# A nanobody against a DeoR family regulator

The target, a DeoR family transcriptional regulator from Oscillospiraceae (possibly one domain of it): MENKSIEEIANSQKNFLSTKEVAAVLGISPLTFRRRVEEYAELFPIERVGRIYRIPKEPFIAYVRTGKAHK

The starting binder, a 125-residue nanobody: EVQLLESGGGLVQPGGSLRLSCAASGRTSSLFAMGWFRQAPGKGREFVATIRVLTGTTYYGDSVKGRFTISRDNSKNTAYLQMNSLRAEDTAVYYCAASAGLFPRFTLPEDYDYWGQGTQVTVSS

Co-folded model of the target and the binder:
């Protein structure tokens, strides 16, 4: 259950994704994502709310599909 | 699981060319990138080149940029490394690598999940 297909996430009604969800789509662990968050933030928006990251879904999907940064 | 098989290594004179191939088999649909690293005696693994499977985007190590070209045949799940203008310092074992994770640049060995056994490239007069 760590890897989710991009299609499942794209078809969801969520506006934001958790680090666990993003990591699953990226094929990495949540820890790996957090360790490299500054690099990923250059490619898609990552919002910090308190101690938790949340990731706007649509720019993230666009990055995964195109390989280009989306803000 | 993915298996990687390299071929195309050998002995070549300075200024010469070689083309390496890396055929991926198994569950290749999970791959985000294929790439090449090299290791010379007494040194760590050095990033050479990588290509993103979905977009075809390429990245190169500074020491090979302009001389080496990575490409991929999607229908064969095979990556190629065209090495031109070879120099003695290019002598190394070249390893194909593949990643099931999507990373920003794919330049670190820990970004890669699968590794070939390596093929020797020797550049000597």
């Amino acid at each position: 259950m760590e890897n989710k297909s991009i299609e499942e996430i794209a078809n969801s009604q969520k506006n934001f994704l958790s680090t666990k969800e993003v990591a699953a789509v990226l094929g990495i662990s949540p820890l790996t994502f957090r360790r490299r968050v500054e690099e990923y933030a250059e490619l898609f928006p990552i919002e910090r709310v308190g101690r938790i990251y949340r990731i706007p879904k649509e720019p993230f999907i666009a990055y995964v599909r195109t390989g280009k940064a989306h803000k | 699981e993915v298996q990687l098989l390299e071929s195309g290594g050998g002995l070549v004179q300075p200024g010469g060319s070689l083309r390496l191939s890396c055929a991926a088999s198994g569950r290749t649909s999970s791959l985000f990138a294929m790439g090449w690293f090299r290791q010379a005696p007494g040194k760590g693994r050095e990033f050479v080149a990588t290509i993103r499977v979905l977009t075809g985007t390429t990245y190169y190590g500074d020491s090979v940029k302009g001389r080496f070209t990575i490409s991929r045949d999607n229908s064969k799940n095979t990556a190629y490394l065209q090495m031109n203008s070879l120099r003695a310092e290019d002598t190394a074992v070249y390893y194909c690598a593949a990643s099931a994770g999507l990373f920003p640049r794919f330049t670190l060995p820990e970004d890669y999940d699968y590794w070939g056994q390596g093929t020797q490239v020797t550049v000597s007069s």

The site is mostly helical, spanning target residues 26 to 43 and 63 to 67. The binder, numbered sequentially and not by an antibody scheme, meets it mainly through CDR3. Binder L102 lies against target L26, Y63 and V64, and its backbone hydrogen-bonds to L26's backbone and to Y40. Binder F103 rests on target I28, T32 and R36, binder P104 on target E39, Y40 and L43, and binder D111 forms a salt bridge with target R36. In CDR2, R52 hydrogen-bonds to target Y63, and T55 sits against target T66.

All structures and binding outcomes here are computed, not measured. Mutations are always in the binder, and each design is compared with the running best, initially the starting sequence.

## CDR3 and a neighbor in CDR1

With F32->S, P104->E and D111->G in place, the target is predicted to be engaged far worse than by the running best. No reliable complex emerges. F32 only grazes target V25 and L26, but E104 would bring a negative charge near target E39, and G111 cannot pair with target R36. Their separate effects are unknown.

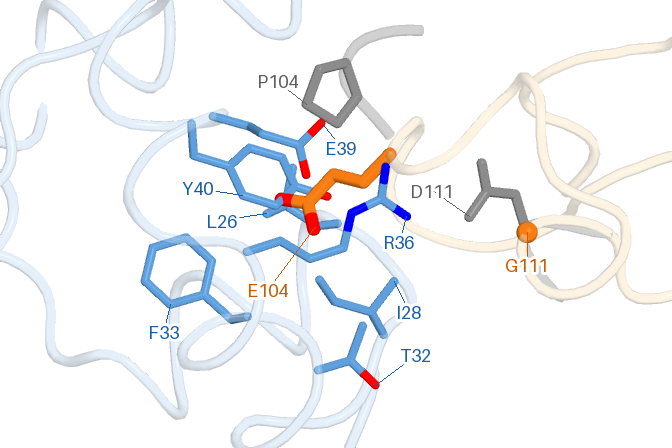
P104->E and D111->G laid onto the earlier pose near target R36, E39 and Y40, with old side chains gray, new ones orange and target residues blue. In every panel, a dashed line is a polar contact in that particular model; only those that persist from model to model count as bonds in the text.

When introduced into this binder, A100->R greatly improves predicted binding. Alanine and arginine alike only skim target L26 and G27, so direct contacts do not explain the gain. Elsewhere, binder R52 acquires a hydrogen bond to the backbone of target V64, hinting at an indirect effect on how the loops sit. This design becomes the running best.

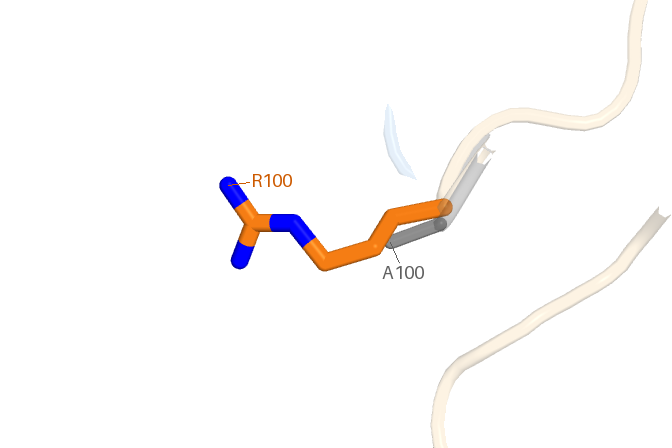
A100->R, with no target residue close enough to be drawn.

According to the prediction, the R105->H variant binds worse than the running best. R105 forms salt bridges with target E39 and E42, whereas the shorter, mostly neutral histidine hardly reaches E42. Losing that charge pairing probably costs binding in this setting, and R105 stays.

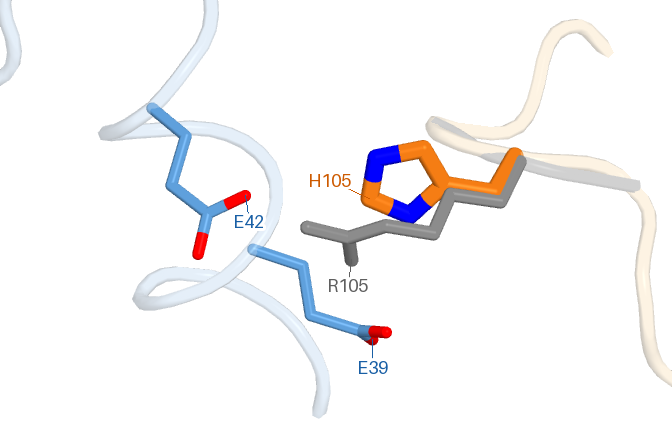
R105->H beside target E39 and E42.

## CDR3 between target L26 and E42

Here the binder carries L102->N, R105->P and D111->S, and is predicted to bind far worse than the running best. The model cannot place it with confidence. A polar side chain replaces the leucine against target L26, Y63 and V64, and the charged partners of target E39, E42 and R36 disappear. Any of these could matter.

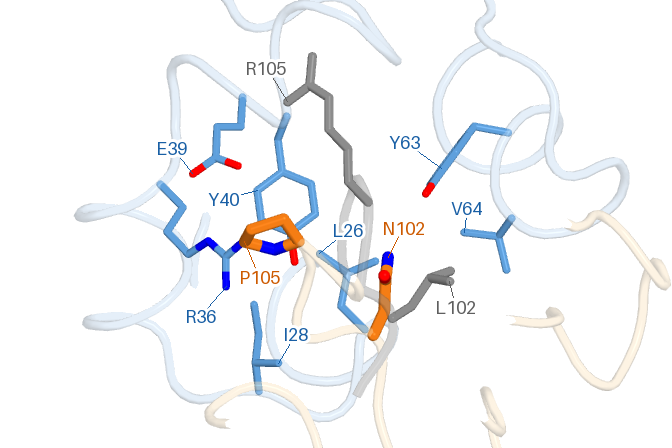
L102->N and R105->P laid onto the earlier pose near target L26, E39, Y63 and V64.

With G101->I, R105->V and L108->K, predicted engagement is far weaker, and the binder's position is uncertain. G101 sits lightly against target L26, G27 and I28, where isoleucine may not fit. Valine gives up R105's salt bridges, and lysine puts a positive charge where L108 brushes target R36.

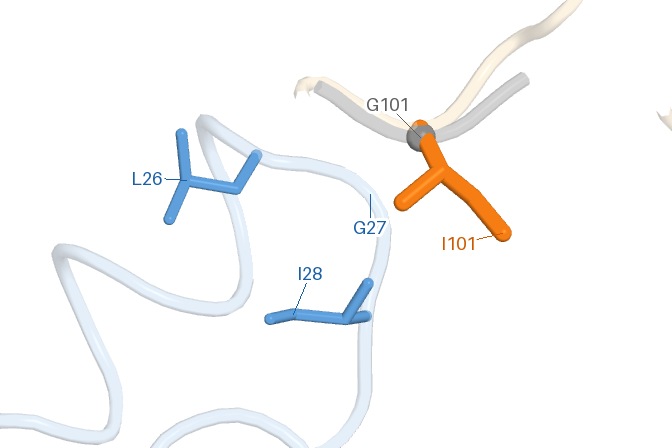
G101->I beside target L26, G27 and I28.

Introducing L102->E alone severely impairs predicted binding, leaving no dependable pose. Glutamate could in principle keep the backbone hydrogen bonds, so the likely problem is its side chain: a charge is costly to bury against the nonpolar surface of target L26, Y63 and V64.

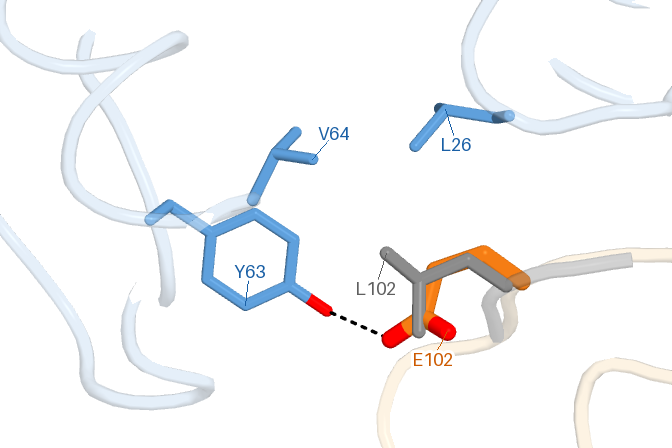
L102->E among target L26, Y63 and V64.

The variant with L102->S, F103->E and D111->S is computed to bind far worse than the running best. Its docking is unresolved. Adjacent hydrophobic residues, covering target L26 and I28, become polar, and the salt bridge to target R36 goes too. Whatever E103 might offer R36 evidently does not compensate.

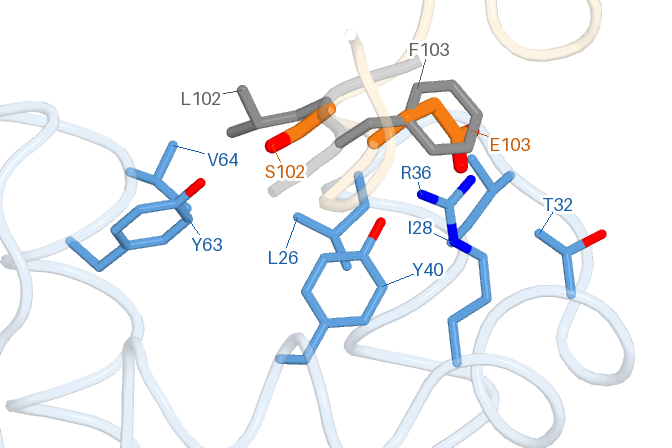
L102->S and F103->E laid onto the earlier pose near target L26, I28 and R36.

Carrying L102->Y, the binder falls far short of the running best in predicted binding, again without a trustworthy complex. Tyrosine has plenty of nonpolar surface, but its ring is larger and more rigid than leucine's side chain. Together with the glutamate result, this suggests that the spot beside target L26 selects for shape as well as hydrophobicity.

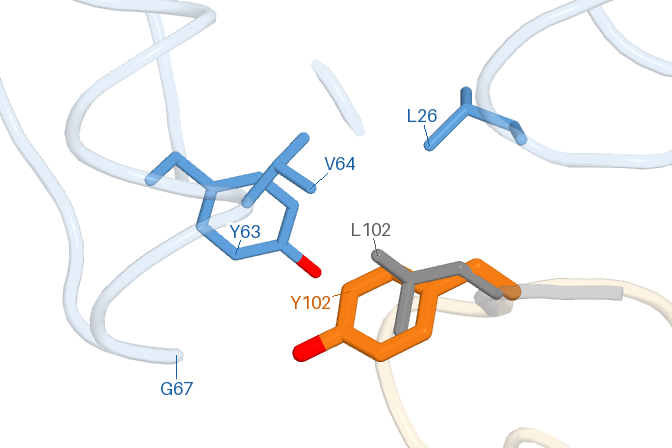
L102->Y beside target L26, Y63, V64 and G67.

With R100->H in place, the target is predicted to be engaged less well. Histidine, like arginine, makes only glancing contact with target L26 and G27. Binder R52 loses its hydrogen bond to the backbone of target V64, the bond that arrived with R100. This supports an indirect role for the arginine, which is kept.

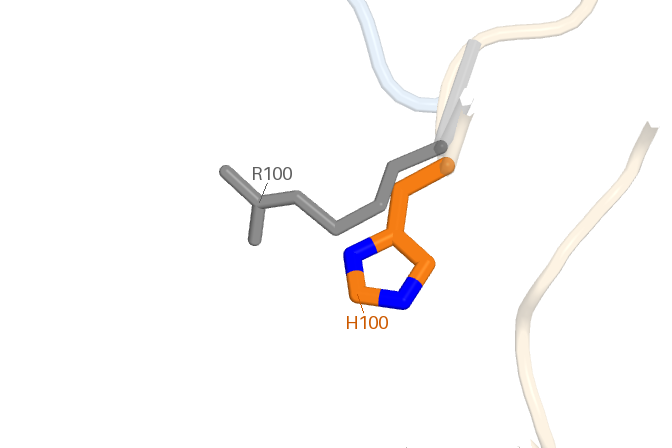
R100->H, with no target residue near enough to be drawn.

Introduced together, F32->G, F103->M and P104->L sharply reduce predicted binding, and no convincing pose remains. In the running best, F32 leans on target L26, F103 on I28 and R36, and P104 on E39, Y40 and L43. All the replacements are more flexible, so the loops may lose both shape and contact.

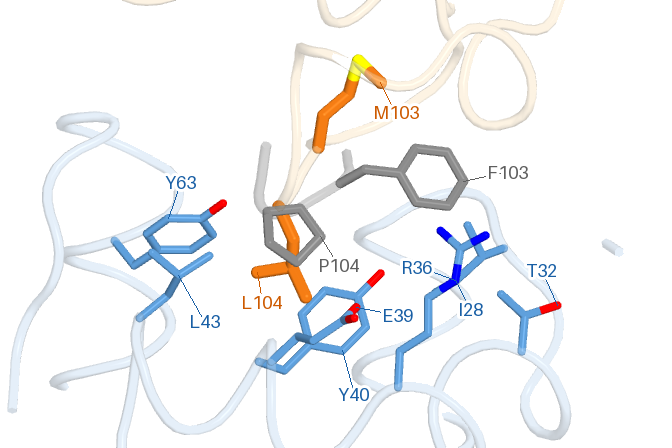
P104->L and F103->M near target I28, R36, E39 and Y40.

According to the prediction, the variant with G101->H, L108->F and D111->N binds far worse. The model finds no secure placement. Histidine adds bulk by target G27, phenylalanine adds bulk by target R36, and asparagine removes the charge that pairs with R36. Crowding and lost attraction cannot be separated here.

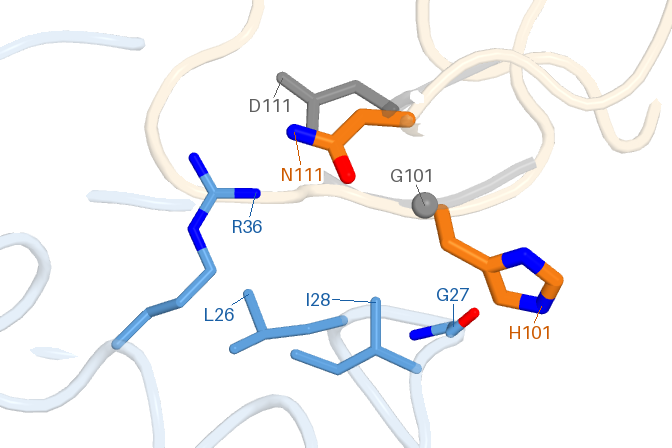
G101->H and D111->N laid onto the earlier pose near target G27, I28 and R36.

This binder with F103->L underperforms the running best by a wide margin in the prediction. Phenylalanine lies firmly against target I28 and R36, while leucine only brushes them, along with Y40 and Y63. Binder R52 trades its bond to target V64 for contact with G67, P104 shifts from target L43 toward R36, and binder R105 comes near the like charge of R36. A flat ring seems to help seat the whole loop.

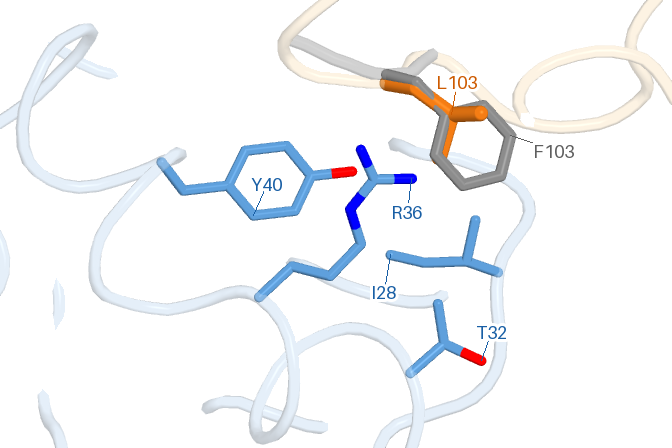
F103->L beside target I28, T32, R36 and Y40.

## CDR1, CDR2 and the edges of the site

With F32->L in place, the target is predicted to be engaged better than by the running best. Leucine makes less contact with target L26 than phenylalanine does. Binder T57 gains a hydrogen bond to the backbone of target T66 and contact with G67, while binder T55 eases off T66 and L102 off Y63 and V64. The smaller residue may let the binder settle differently. This becomes the running best.

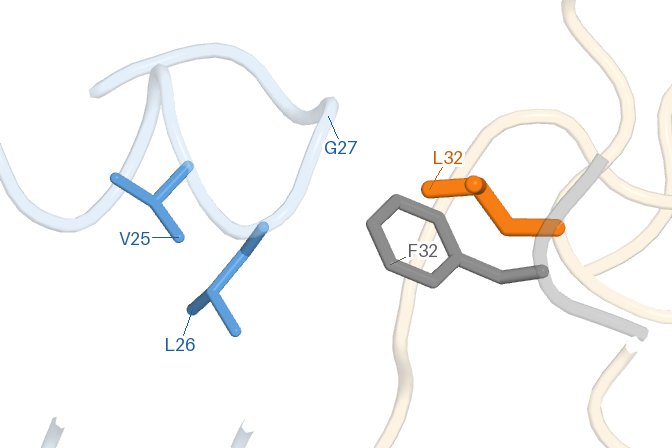
F32->L beside target V25, L26 and G27.

When introduced together, T55->I, F103->Y and R105->H improve predicted binding. T55 is scarcely in contact with target V64 and R65, whereas isoleucine lies against R65 and T66. Tyrosine keeps a ring on target I28, and H105 replaces a salt bridge to target E42 with a hydrogen bond. Binder L32 reaches target E2, P104 exchanges target L43 for R36, and T57 loses its recent contacts.

No single mutation can take the credit, and R105->H alone is unfavorable in the earlier background, so it may be helped by its new context or simply outweighed. All three are carried forward.

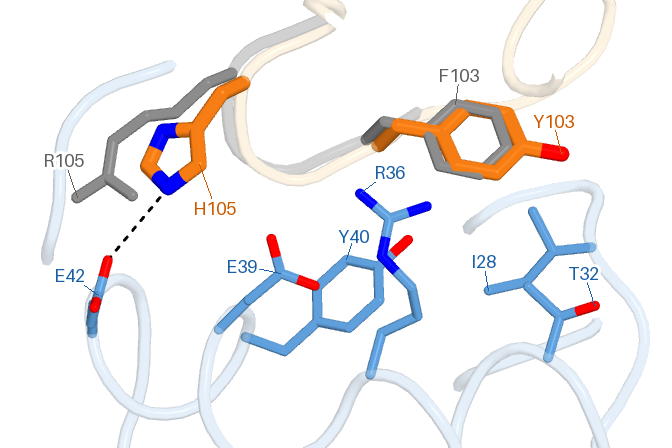
F103->Y and R105->H near target I28, R36, E39 and E42.

The I55->V variant is computed to bind about as well as the running best. Valine keeps contact with target R65 but not T66. Binder T57 recovers its contacts with target T66 and G67, while L32 leaves target E2. These changes may cancel, and I55 stays.

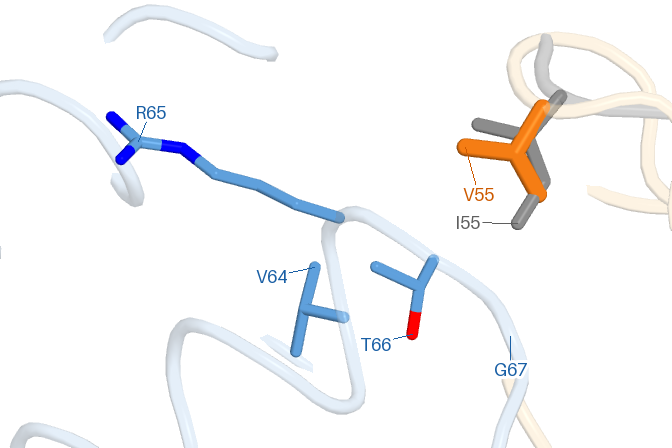
I55->V beside target R65 and T66.

Carrying I55->N, the binder roughly matches the running best in predicted binding. Asparagine gives up target R65 but lies against T66 and hydrogen-bonds to its backbone. Binder T57 also bonds to that backbone, and R52 contacts target G67. Polar and nonpolar contacts appear interchangeable here, and I55 is again retained.

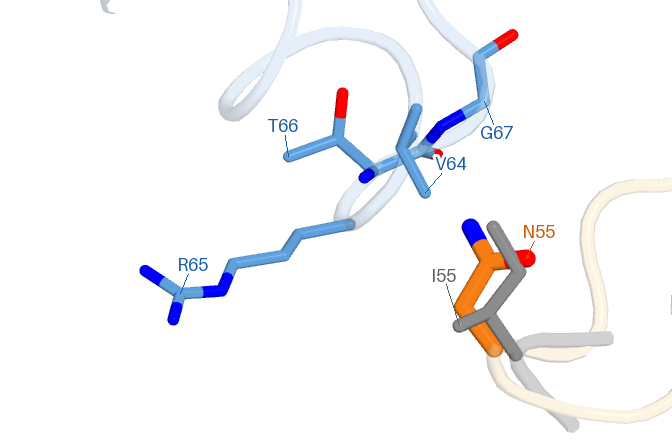
I55->N beside target R65, T66 and G67.

## R52 and the center of CDR3

With R52->H, Y103->R and L108->F in place, predicted engagement is far worse, and the complex is poorly defined. In the running best, R52 forms a salt bridge with target E2 and bonds to the backbone of V64, both probably beyond histidine's reach. Arginine replaces the ring on target I28 with a positive charge near target R36, and F108 enlarges a residue that just brushes R36. The blame cannot be apportioned.

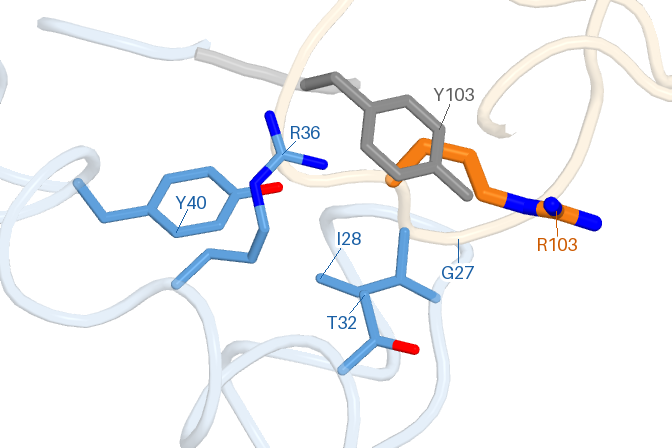
Y103->R laid onto the earlier pose near target I28, T32 and R36.

Introducing P104->F greatly impairs predicted binding, and the binder no longer docks reliably. Proline nestles against target R36, E39 and Y40 while restraining its own backbone. Phenylalanine probably crowds that space and loosens the loop, consistent with the poor showing of the designs containing E104 or L104.

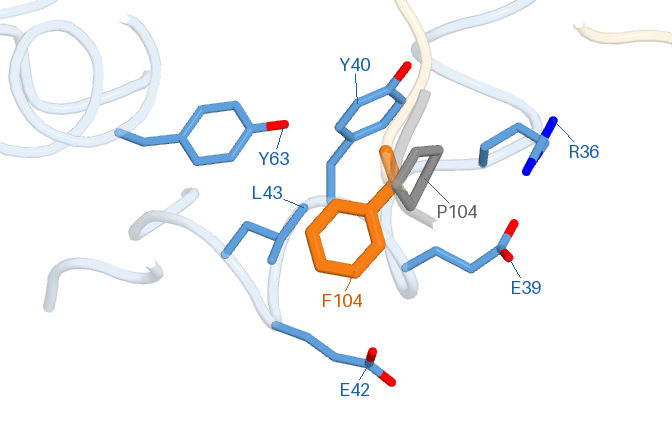
P104->F laid onto the earlier pose near target R36, E39 and Y40.

According to the prediction, the G101->I variant binds far worse than the running best, with no credible pose. Glycine's contact with target L26, G27 and I28 is slight, yet this mutation suffices on its own. There may be no room for a bulky side chain, or the loop may need a backbone conformation that favors glycine, which would also fit the design containing H101.

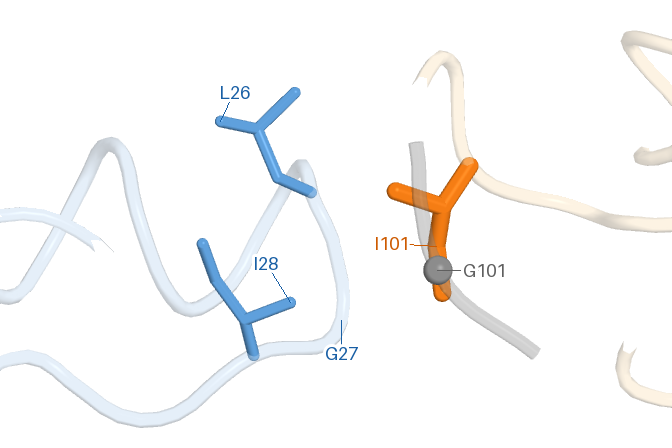
G101->I next to target L26, G27 and I28.

## What this target wants from a binder

The best design overall carries F32->L, T55->I, A100->R, F103->Y and R105->H. It has a confidently modelled interface and is predicted to bind far better than the start.

Its sequence: EVQLLESGGGLVQPGGSLRLSCAASGRTSSLLAMGWFRQAPGKGREFVATIRVLIGTTYYGDSVKGRFTISRDNSKNTAYLQMNSLRAEDTAVYYCAASRGLYPHFTLPEDYDYWGQGTQVTVSS

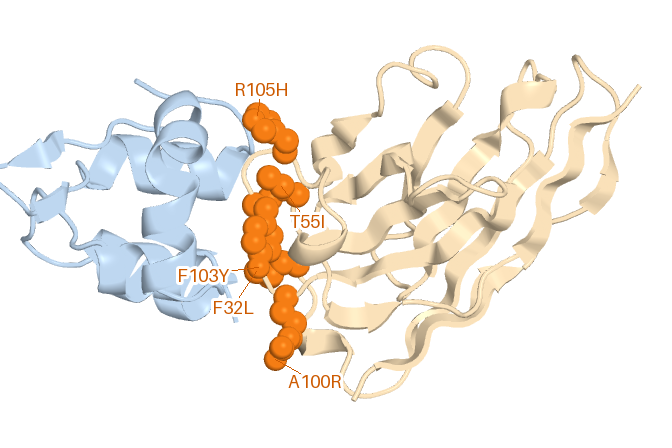
The whole final complex, with the target pale blue, the binder pale orange and side chains that differ from the start as orange spheres.

The predictions favor a closely fitted CDR3 core: glycine at 101, leucine at 102 against target L26, an aromatic ring at 103 on target I28, and proline at 104 against target R36, E39 and Y40. They favor arginine at 100, apparently indirectly, and leucine over phenylalanine at 32.

The best model also keeps binder R52 paired with target E2 and V64, and binder D111 with target R36, though neither is mutated alone. Position 105 offers target E42 a polar partner, with arginine preferred in the only direct comparison and histidine acceptable in combination. Position 55 is permissive, taking isoleucine, valine or asparagine about equally.

The clearest things to avoid, by these predictions, are bulk at 101 or 104, a charge or large ring at 102, and loss of the ring at 103.